We begin with a 125-residue nanobody that has no settled place on its target: the modelling cannot say with confidence how the two sit together. The target is a winged helix-turn-helix domain-containing protein from an unclassified Alteromonas, and the sequence used may be just one domain of it. Every structure and binding outcome here is a prediction, with no experimental measurement behind it.

Here is the target: MNKRTLPRQEQSTPHSIASSTLRDRQKIVEQLRKTKTNTIYFREKLGLISPAPRIKELRERGFVIATTPINARSQDGRLHRNVAEYCLISEPTTSSGECSKG

And here is the starting nanobody: QVQLVESGGGSVQAGGSLRLSCVASGDTSNVWIVGWFRQAPGKEREGVAALILVLDRTYYADSVKGRFTVSLDNAKNTVYLQMNSLKPEDTALYYCAADESGRRLGLRPGDYDYWGQGTQVTVSA

Modelled complex:
Amino acid sequence: MNKRTLPRQEQSTPHSIASSTLRDRQKIVEQLRKTKTNTIYFREKLGLISPAPRIKELRERGFVIATTPINARSQDGRLHRNVAEYCLISEPTTSSGECSKG
Amino acid sequence: QVQLVESGGGSVQAGGSLRLSCVASGDTSNVWIVGWFRQAPGKEREGVAALILVLDRTYYADSVKGRFTVSLDNAKNTVYLQMNSLKPEDTALYYCAADESGRRLGLRPGDYDYWGQGTQVTVSA
Repeated sequence: MNKRTLPRQEQSTPHSIASSTLRDRQKIVEQLRKTKTNTIYFREKLGLISPAPRIKELRERGFVIATTPINARSQDGRLHRNVAEYCLISEPTTSSGECSKG
Repeated sequence: QVQLVESGGGSVQAGGSLRLSCVASGDTSNVWIVGWFRQAPGKEREGVAALILVLDRTYYADSVKGRFTVSLDNAKNTVYLQMNSLKPEDTALYYCAADESGRRLGLRPGDYDYWGQGTQVTVSA
């Protein structure tokens, strides 16, 4: 099996730890804790080109996130239809809410 | 695969401090939780602290709350365990562990997929 590994300590700042995927998931959670947020905002203001795969990963791990299609304007003023807007409804609990299912 | 290497262990007198480091390498893109565990001679491995990466949230065993702190340096792929007010009871081999599944948020050793080799902490009276 031929796999690609991240440069060990690199460490280049934009992609240095746990990959851009972890950082993107962190940005999404931080933003959605503040307010519901659409894909254009994620792309243009937060530099997240494609939030949808990250949202899928978060949902798989117990985040409850609603998606609603909206119309939204990009920075250049163009109106976009059917833009996904995400709303964080709940986050997974820590070990104080430890799952007892065995 | 994820590789974890602990360092920073040593000997210290009671009341002292140590900071352990856990450097993660390999494909860490799906690491969800990093945990610290310890095992004293003749005892079962027990959870000490965990950092849930996406939440930037920490969890501590009751025996170490207020004395130990977990933190992350994203740039160095390194998780730290700052241990203050050390007691002889803290003497153990300390392990760093990583969990990719995220199905359980806690300090159960069986939920963690990757393990380091450990670093010894010895606290003398």

Residues are numbered sequentially along each chain, not by an antibody scheme. Substitutions are always in the nanobody, and each variant is built on and compared with the best design so far, which I call the template.

The first variant is p.Trp32Val, which trades a large aromatic ring in CDR1 for a small branched side chain. Without a reliable pose, we cannot say what the tryptophan touches. Predicted affinity decreases. The variant has no clear placement either, so there are no contacts to explain the loss, and Trp32 stays.

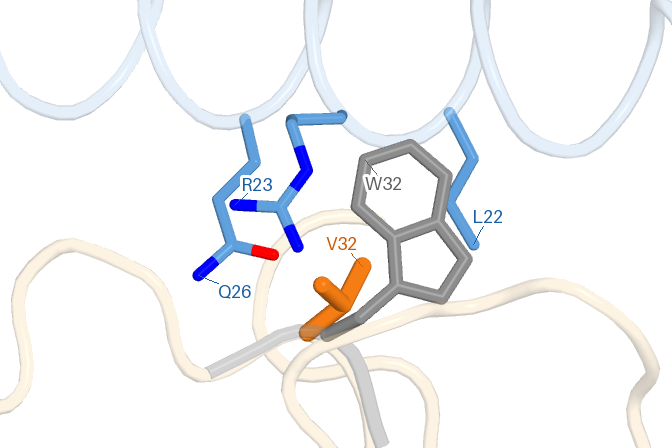
The p.Trp32Val site, with the old side chain in gray, the new one in orange, and target residues Leu22, Arg23 and Gln26 in blue. These views use one predicted model apiece and draw its polar contacts as dashes; the description keeps to bonds found in a majority of the models.

In the same loop, p.Ser29Asp puts a negative charge in place of a serine whose partners are likewise unknown. Computed binding goes up, and this becomes the template. We now have a defined pose, in which the backbone of Asp29 hydrogen-bonds to the target's Arg25. A carboxylate plausibly suits this spot, near both an arginine and the positive end of a helix dipole.

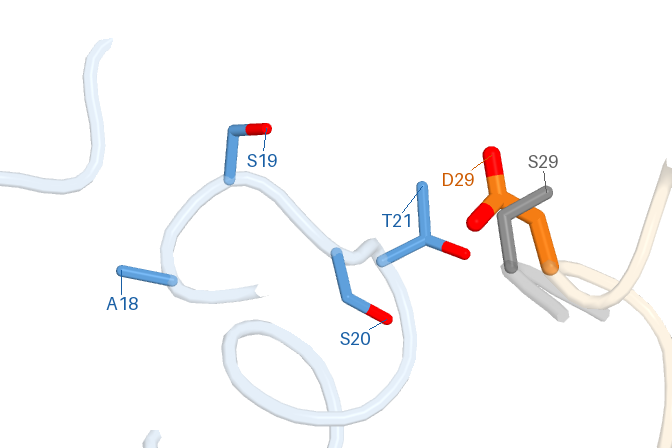
The p.Ser29Asp substitution beside target residues Ala18, Ser19, Ser20 and Thr21.

Next come two aromatic substitutions together, p.Val54Trp and p.Ser101Tyr. Val54, in CDR2, rests against the target's Arg25 and Phe63, while Ser101, in CDR3, only grazes its Arg61. This variant is predicted to bind far more weakly, and its placement becomes uncertain. Tryptophan may be too large for the space valine occupies, although we cannot separate its effect from the tyrosine's.

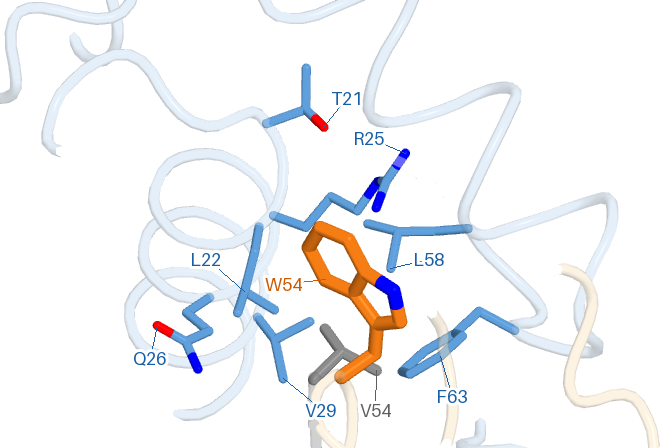
The p.Val54Trp substitution among target residues including Arg25, Gln26, Val29 and Phe63.

With p.Leu53Ile, we swap one isomer for another. Leu53 lies against the target's Leu22, and its backbone hydrogen-bonds to the target's Gln26. Predicted affinity decreases sharply, and no dependable pose remains. Since size and hydrophobicity hardly change, shape is the likely issue: isoleucine branches right beside the backbone that makes that bond.

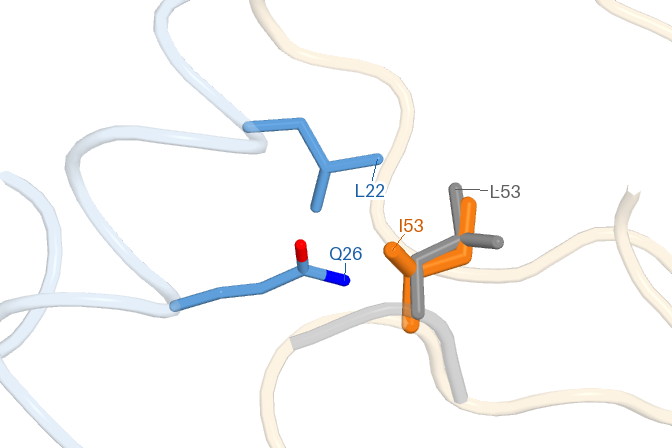
The p.Leu53Ile substitution with the target's Leu22 and Gln26.

Back in CDR1, p.Asp29Tyr replaces the aspartate whose backbone bonds to the target's Arg25. Computed binding goes down, so the aspartate stays. With tyrosine, as with the original serine, the nanobody cannot be placed reliably. Any of these residues could offer a backbone bond, which suggests that the short acidic side chain itself matters.

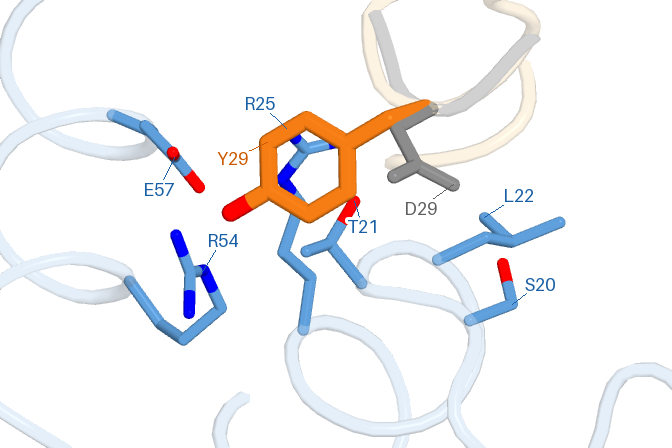
The p.Asp29Tyr substitution near target residues including Thr21, Arg25, Arg54 and Glu57.

In CDR3, p.Arg103Lys exchanges one positive side chain for another, at an arginine with no lasting hold on the target. Predicted affinity is essentially unchanged, and the template stands. The lysine finds no regular partner either, which probably explains the indifference, although the nanobody's Leu105 now leans on the target's Thr94.

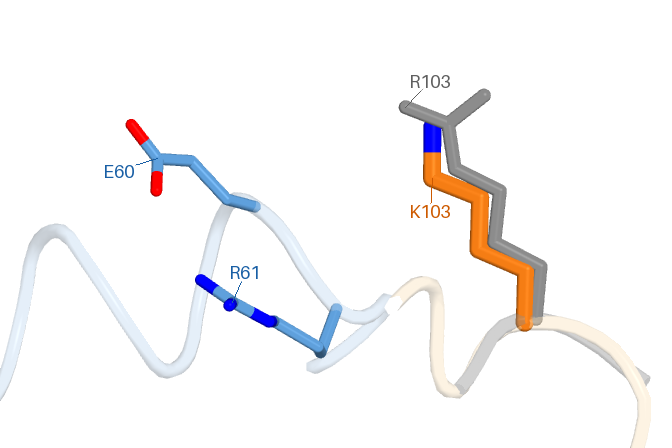
The p.Arg103Lys substitution with the target's Glu60 and Arg61.

Now p.Leu53Ala trims to a methyl group the leucine that meets the target's Leu22 and bonds through its backbone to the target's Gln26. Computed binding goes down steeply, and the pose is no longer defined. Alanine presumably cannot reach far enough. Taken with the isoleucine result, this suggests that the site needs both leucine's length and its shape.

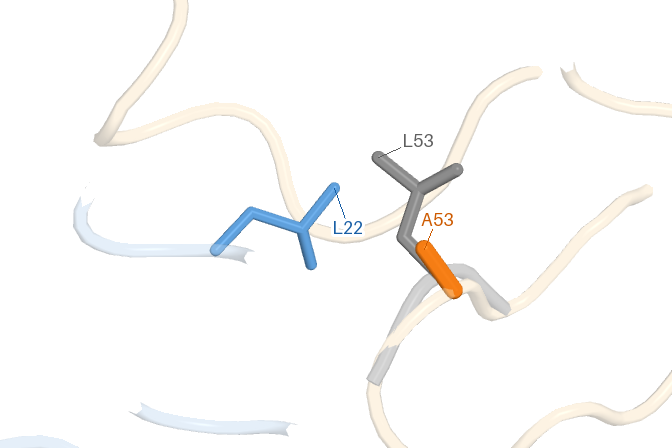
The p.Leu53Ala substitution opposite the target's Leu22.

The next variant combines p.Leu55Ile and p.Ser101Asp. Leu55 sits against the target's Phe63, and Ser101 brushes its Arg61. The variant is predicted to bind more tightly, and both substitutions enter the template. Ile55 still meets Phe63, Asp101 still only brushes Arg61, and the nanobody's framework residue Asn77 gains contact with the target's Ala18. A better hydrophobic fit or attraction to the arginine could be responsible, but neither substitution is tested alone.

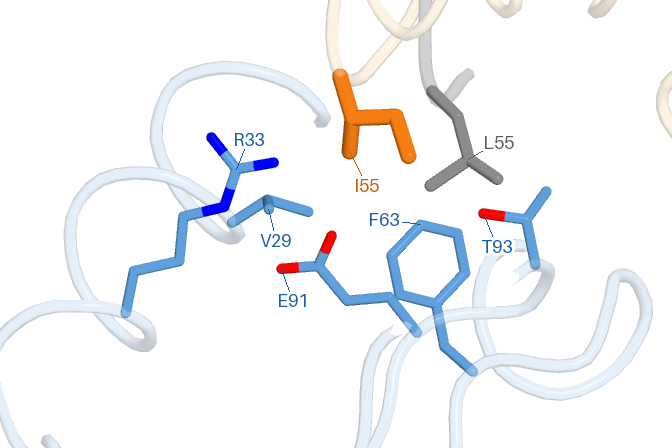
The p.Leu55Ile substitution with target residues Val29, Arg33, Phe63, Glu91 and Thr93.

Consider p.Val54Thr, which keeps valine's shape but turns a methyl into a hydroxyl. In this template, Val54 nestles among the target's Arg25, Gln26 and Phe63. Predicted affinity decreases greatly, and the nanobody loses its defined position. The likely cost is burying a polar group without a good partner, so this site seems to want a nonpolar side chain.

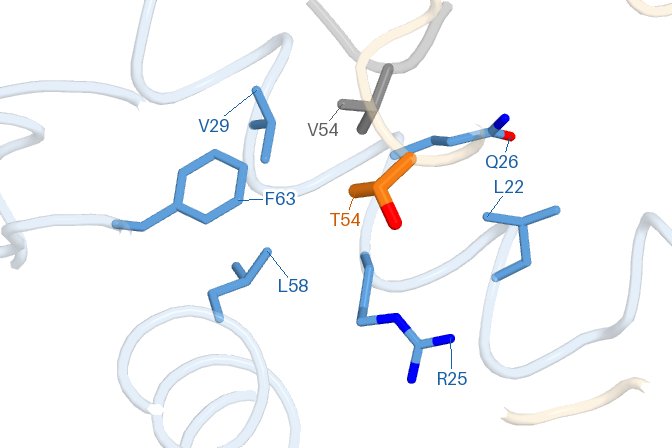
The p.Val54Thr substitution among target residues including Arg25, Gln26, Leu58 and Phe63.

Two phenylalanines arrive with p.Thr28Phe and p.Leu53Phe. Thr28 lies against the target's Ser16 and hydrogen-bonds to its backbone; Leu53 now contacts the target's Ile17 as well as Leu22, and keeps its bond to Gln26. The pair is predicted to bind much more weakly, with no trustworthy pose. Losing the threonine hydroxyl or crowding the leucine's site could each account for that.

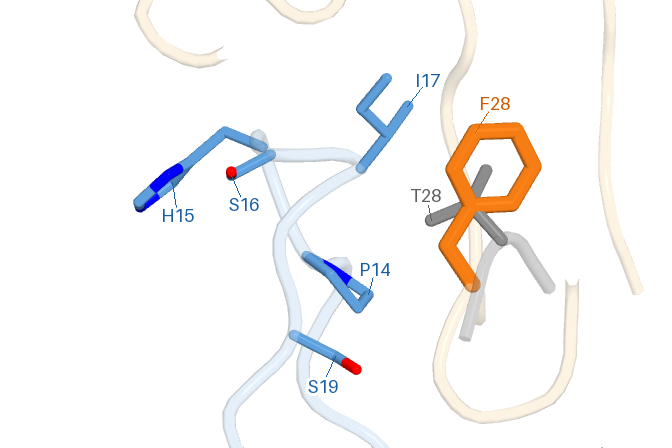
The p.Thr28Phe substitution alongside target residues Pro14, His15, Ser16, Ile17 and Ser19.

In CDR2, p.Ile52Leu moves the branch point of a residue that only skims the target's Thr93. Predicted affinity increases, and Leu52 is carried forward. The leucine skims the target's Pro92 instead, while the nanobody's Arg57 loses a hydrogen bond to Thr93. These contacts do not explain the gain.

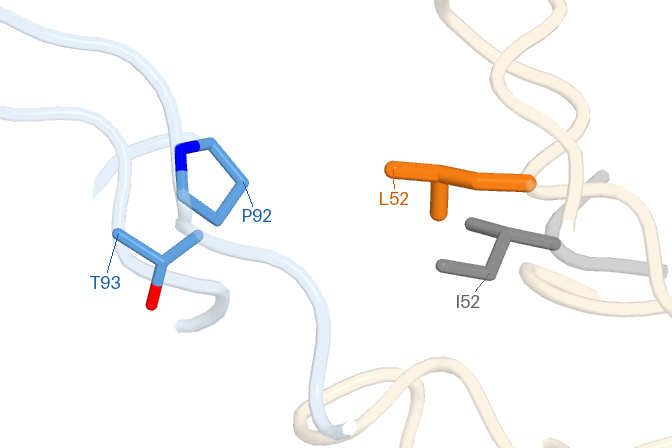
The p.Ile52Leu substitution next to the target's Pro92 and Thr93.

We then pair p.Asp27Asn with p.Leu105Val. Both original residues make only glancing contact, Asp27 with the target's His15 and Leu105 with its Thr94. Computed binding stays about level, and neither substitution is kept. Asn27 has no persistent partner, while the backbone of Val105 hydrogen-bonds to the target's Ser95. The two changes may each be minor, or they may cancel.

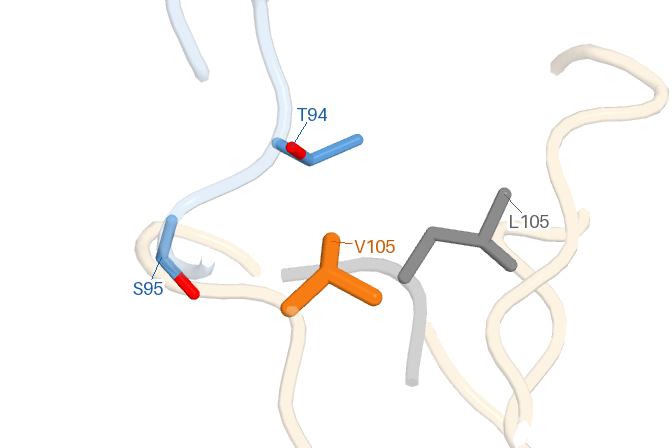
The p.Leu105Val substitution with the target's Thr94 and Ser95.

With p.Arg57Ile, a hydrophobic side chain replaces a CDR2 arginine that forms a salt bridge with the target's Glu91 and a hydrogen bond to the backbone of its Pro92. Computed binding goes down a long way. Ile57 only grazes the target's Thr93 and Thr94, and the nanobody shifts: its Asp29 lets go of the target's Thr21, and its Asp101 loses a backbone bond to the target's Arg61. Polar contacts at this edge may help hold the whole interface in register.

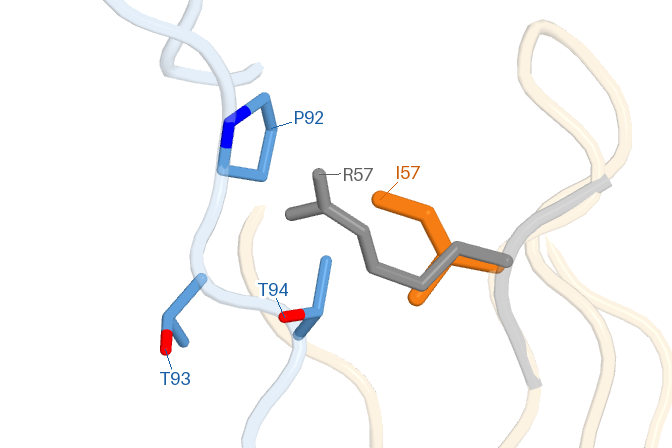
The p.Arg57Ile substitution beside target residues Pro92, Thr93 and Thr94.

Next, p.Asp27Val alters the aspartate that lightly touches the target's His15. The variant is predicted to bind more weakly. Val27 makes no sustained contact, and the nanobody's Asp29 loses its hydrogen bond to the target's Thr21. Since asparagine is tolerated here, at least in a pair, the trouble may be a branched hydrophobic residue disturbing the loop more than the missing charge.

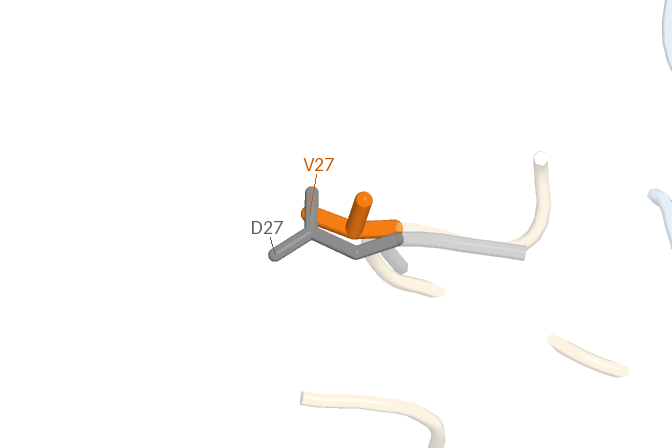
The p.Asp27Val substitution, with no target residue close enough to be drawn.

In CDR2, p.Asp56Gly removes the side chain of an aspartate that has no consistent contact with the target. Computed binding goes up, and Gly56 joins the template. Glycine has no partner either, but the nanobody's Asn74 now settles against the target's Ala18. The benefit is presumably indirect, perhaps because glycine lets the loop turn more easily.

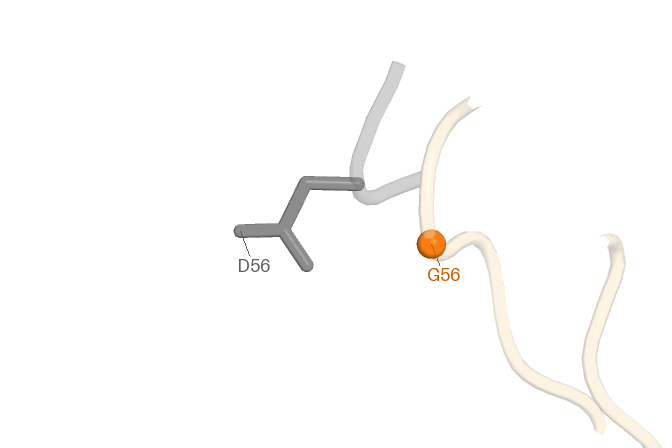
The p.Asp56Gly substitution, with no target residue within drawing range.

Now take p.Arg57Asn together with p.Gly102Leu. In this template, Arg57 only brushes the target's Glu91, Pro92 and Thr93, and Gly102 brushes its Arg61. Predicted affinity decreases markedly. Asn57 holds on to nothing, Leu102 lightly touches the target's Arg61, Phe63, Pro92 and Thr94, and the pose moves. The nanobody's Val54 trades the target's Phe63 for Val29, its Ile55 picks up the target's Arg33 and Pro92, and its Asp101 loses the backbone bond to Arg61. The new contacts apparently fail to replace the old, and either substitution could drive the shift.

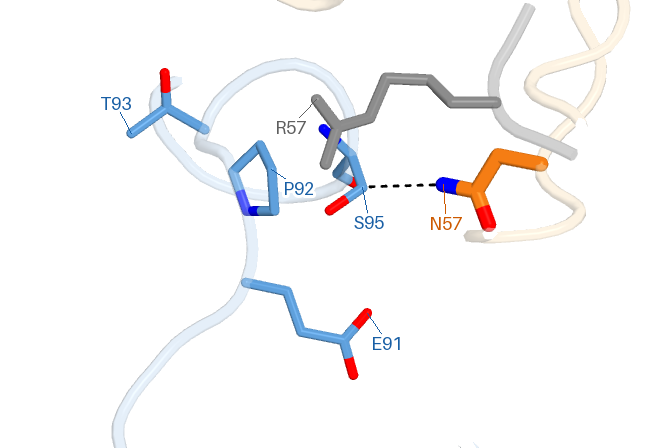
The p.Arg57Asn substitution with target residues Glu91, Pro92, Thr93 and Ser95.

Another pairing is p.Ile55Asn with p.Arg57Ser. Ile55 rests on the target's Val29 and Phe63, while Arg57 skims its Glu91, Pro92 and Thr93. Predicted affinity holds about steady, so the template is retained. Asn55 keeps contact with Phe63 and hydrogen-bonds to Glu91 and, through its backbone, to the target's Arg33; Ser57 lies against Thr93. The nanobody's Leu52 and Val54 gain packing with the target's Pro92 and Leu58, respectively, but its Asn74 releases the target's Ala18 and Arg23. Gains and losses seem to balance, and in this combination the arginine is dispensable.

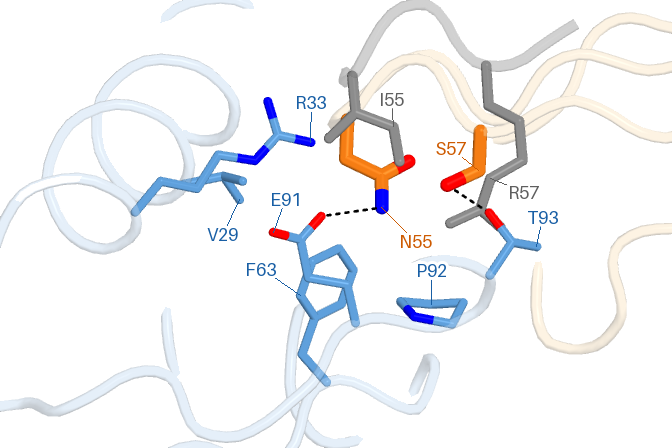
The p.Ile55Asn and p.Arg57Ser substitutions with target residues Val29, Arg33, Phe63, Glu91, Pro92 and Thr93.

With p.Trp32Glu, an acid replaces the tryptophan that we can now see lying across the target's Arg25, Glu57, Leu58 and Arg61. This variant is predicted to bind far more weakly, and it has no clear pose. Glutamate might seem a match for the arginines, but it lacks the ring's broad surface and may be repelled by the target's Glu57. The need for that surface would also fit the earlier valine result.

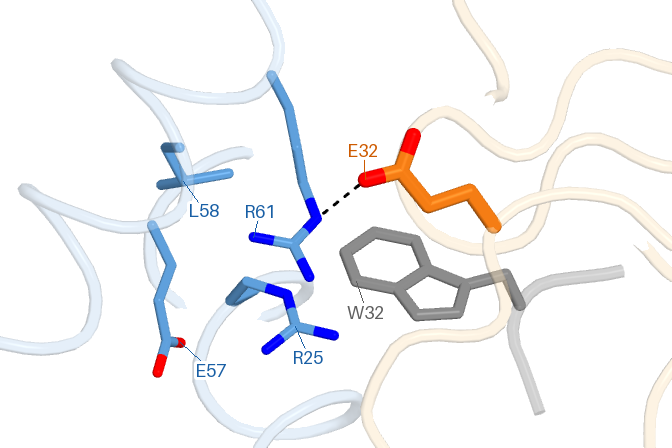
The p.Trp32Glu substitution among the target's Arg25, Glu57, Leu58 and Arg61.

Nearby, p.Val34Phe enlarges a CDR1 valine that contacts the target's Ile17. Computed binding goes down. Phe34 makes no stable contact, and the nanobody's Thr28 and Val79 lose their packing against the target's Ser16 and Ile17, while its Asn74 loses the backbone bond to the target's Arg23. The ring probably takes up room that this stretch of the target needs.

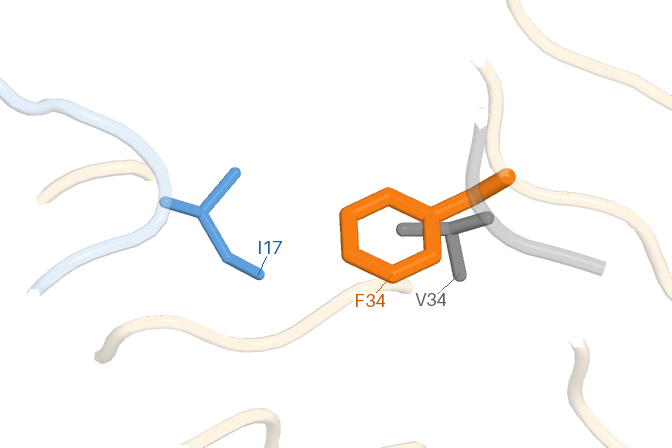
The p.Val34Phe substitution with the target's Ile17.

The best design overall is therefore the template carrying p.Ser29Asp, p.Ile52Leu, p.Leu55Ile, p.Asp56Gly and p.Ser101Asp. It is predicted to bind far more tightly than the starting nanobody, and its interface is modelled with confidence.

Here is its sequence: QVQLVESGGGSVQAGGSLRLSCVASGDTDNVWIVGWFRQAPGKEREGVAALLLVIGRTYYADSVKGRFTVSLDNAKNTVYLQMNSLKPEDTALYYCAADEDGRRLGLRPGDYDYWGQGTQVTVSA

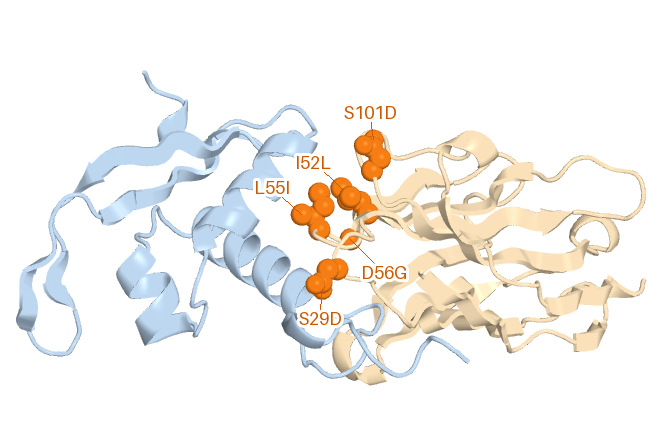
The whole final complex, with the target in pale blue, the nanobody in pale orange, and the side chains that differ from the start as orange spheres.

So what does this target want from a binder? Against its helices, the predictions favor closely fitted hydrophobic side chains. The nanobody's Trp32 supplies a broad ring over the target's Arg25, Glu57, Leu58 and Arg61. Its Leu53 meets the target's Leu22, and its small, nonpolar Val54 fits against the target's Arg25, Gln26 and Phe63. Its Ile55 extends that patch to the target's Val29, although asparagine serves about as well when paired with serine at position 57.

Around that core, the predictions favor short polar residues. The nanobody's Asp29 hydrogen-bonds to the target's His15, Ser19 and Thr21, and through its backbone to Arg25. Its Asp101 makes a backbone bond to the target's Arg61, though the value of that charge is never isolated. The target's loop from His15 to Ala18 also needs room: its Ile17 lies against the nanobody's compact Ala24, Val34 and Val79, with the nanobody's Gly26, Thr28, Asn74 and Asn77 holding the residues on either side. Leucine at binder position 52 and glycine at 56 are favored too, despite little direct contact.

As for what to avoid, the predictions argue against shrinking Trp32, shortening or rebranching Leu53, making Val54 polar, putting aromatic bulk at binder positions 29 or 34, and placing branched hydrophobic residues at 27 or 57. They favor keeping the shape of the core intact and seeking gains in the loop positions around it.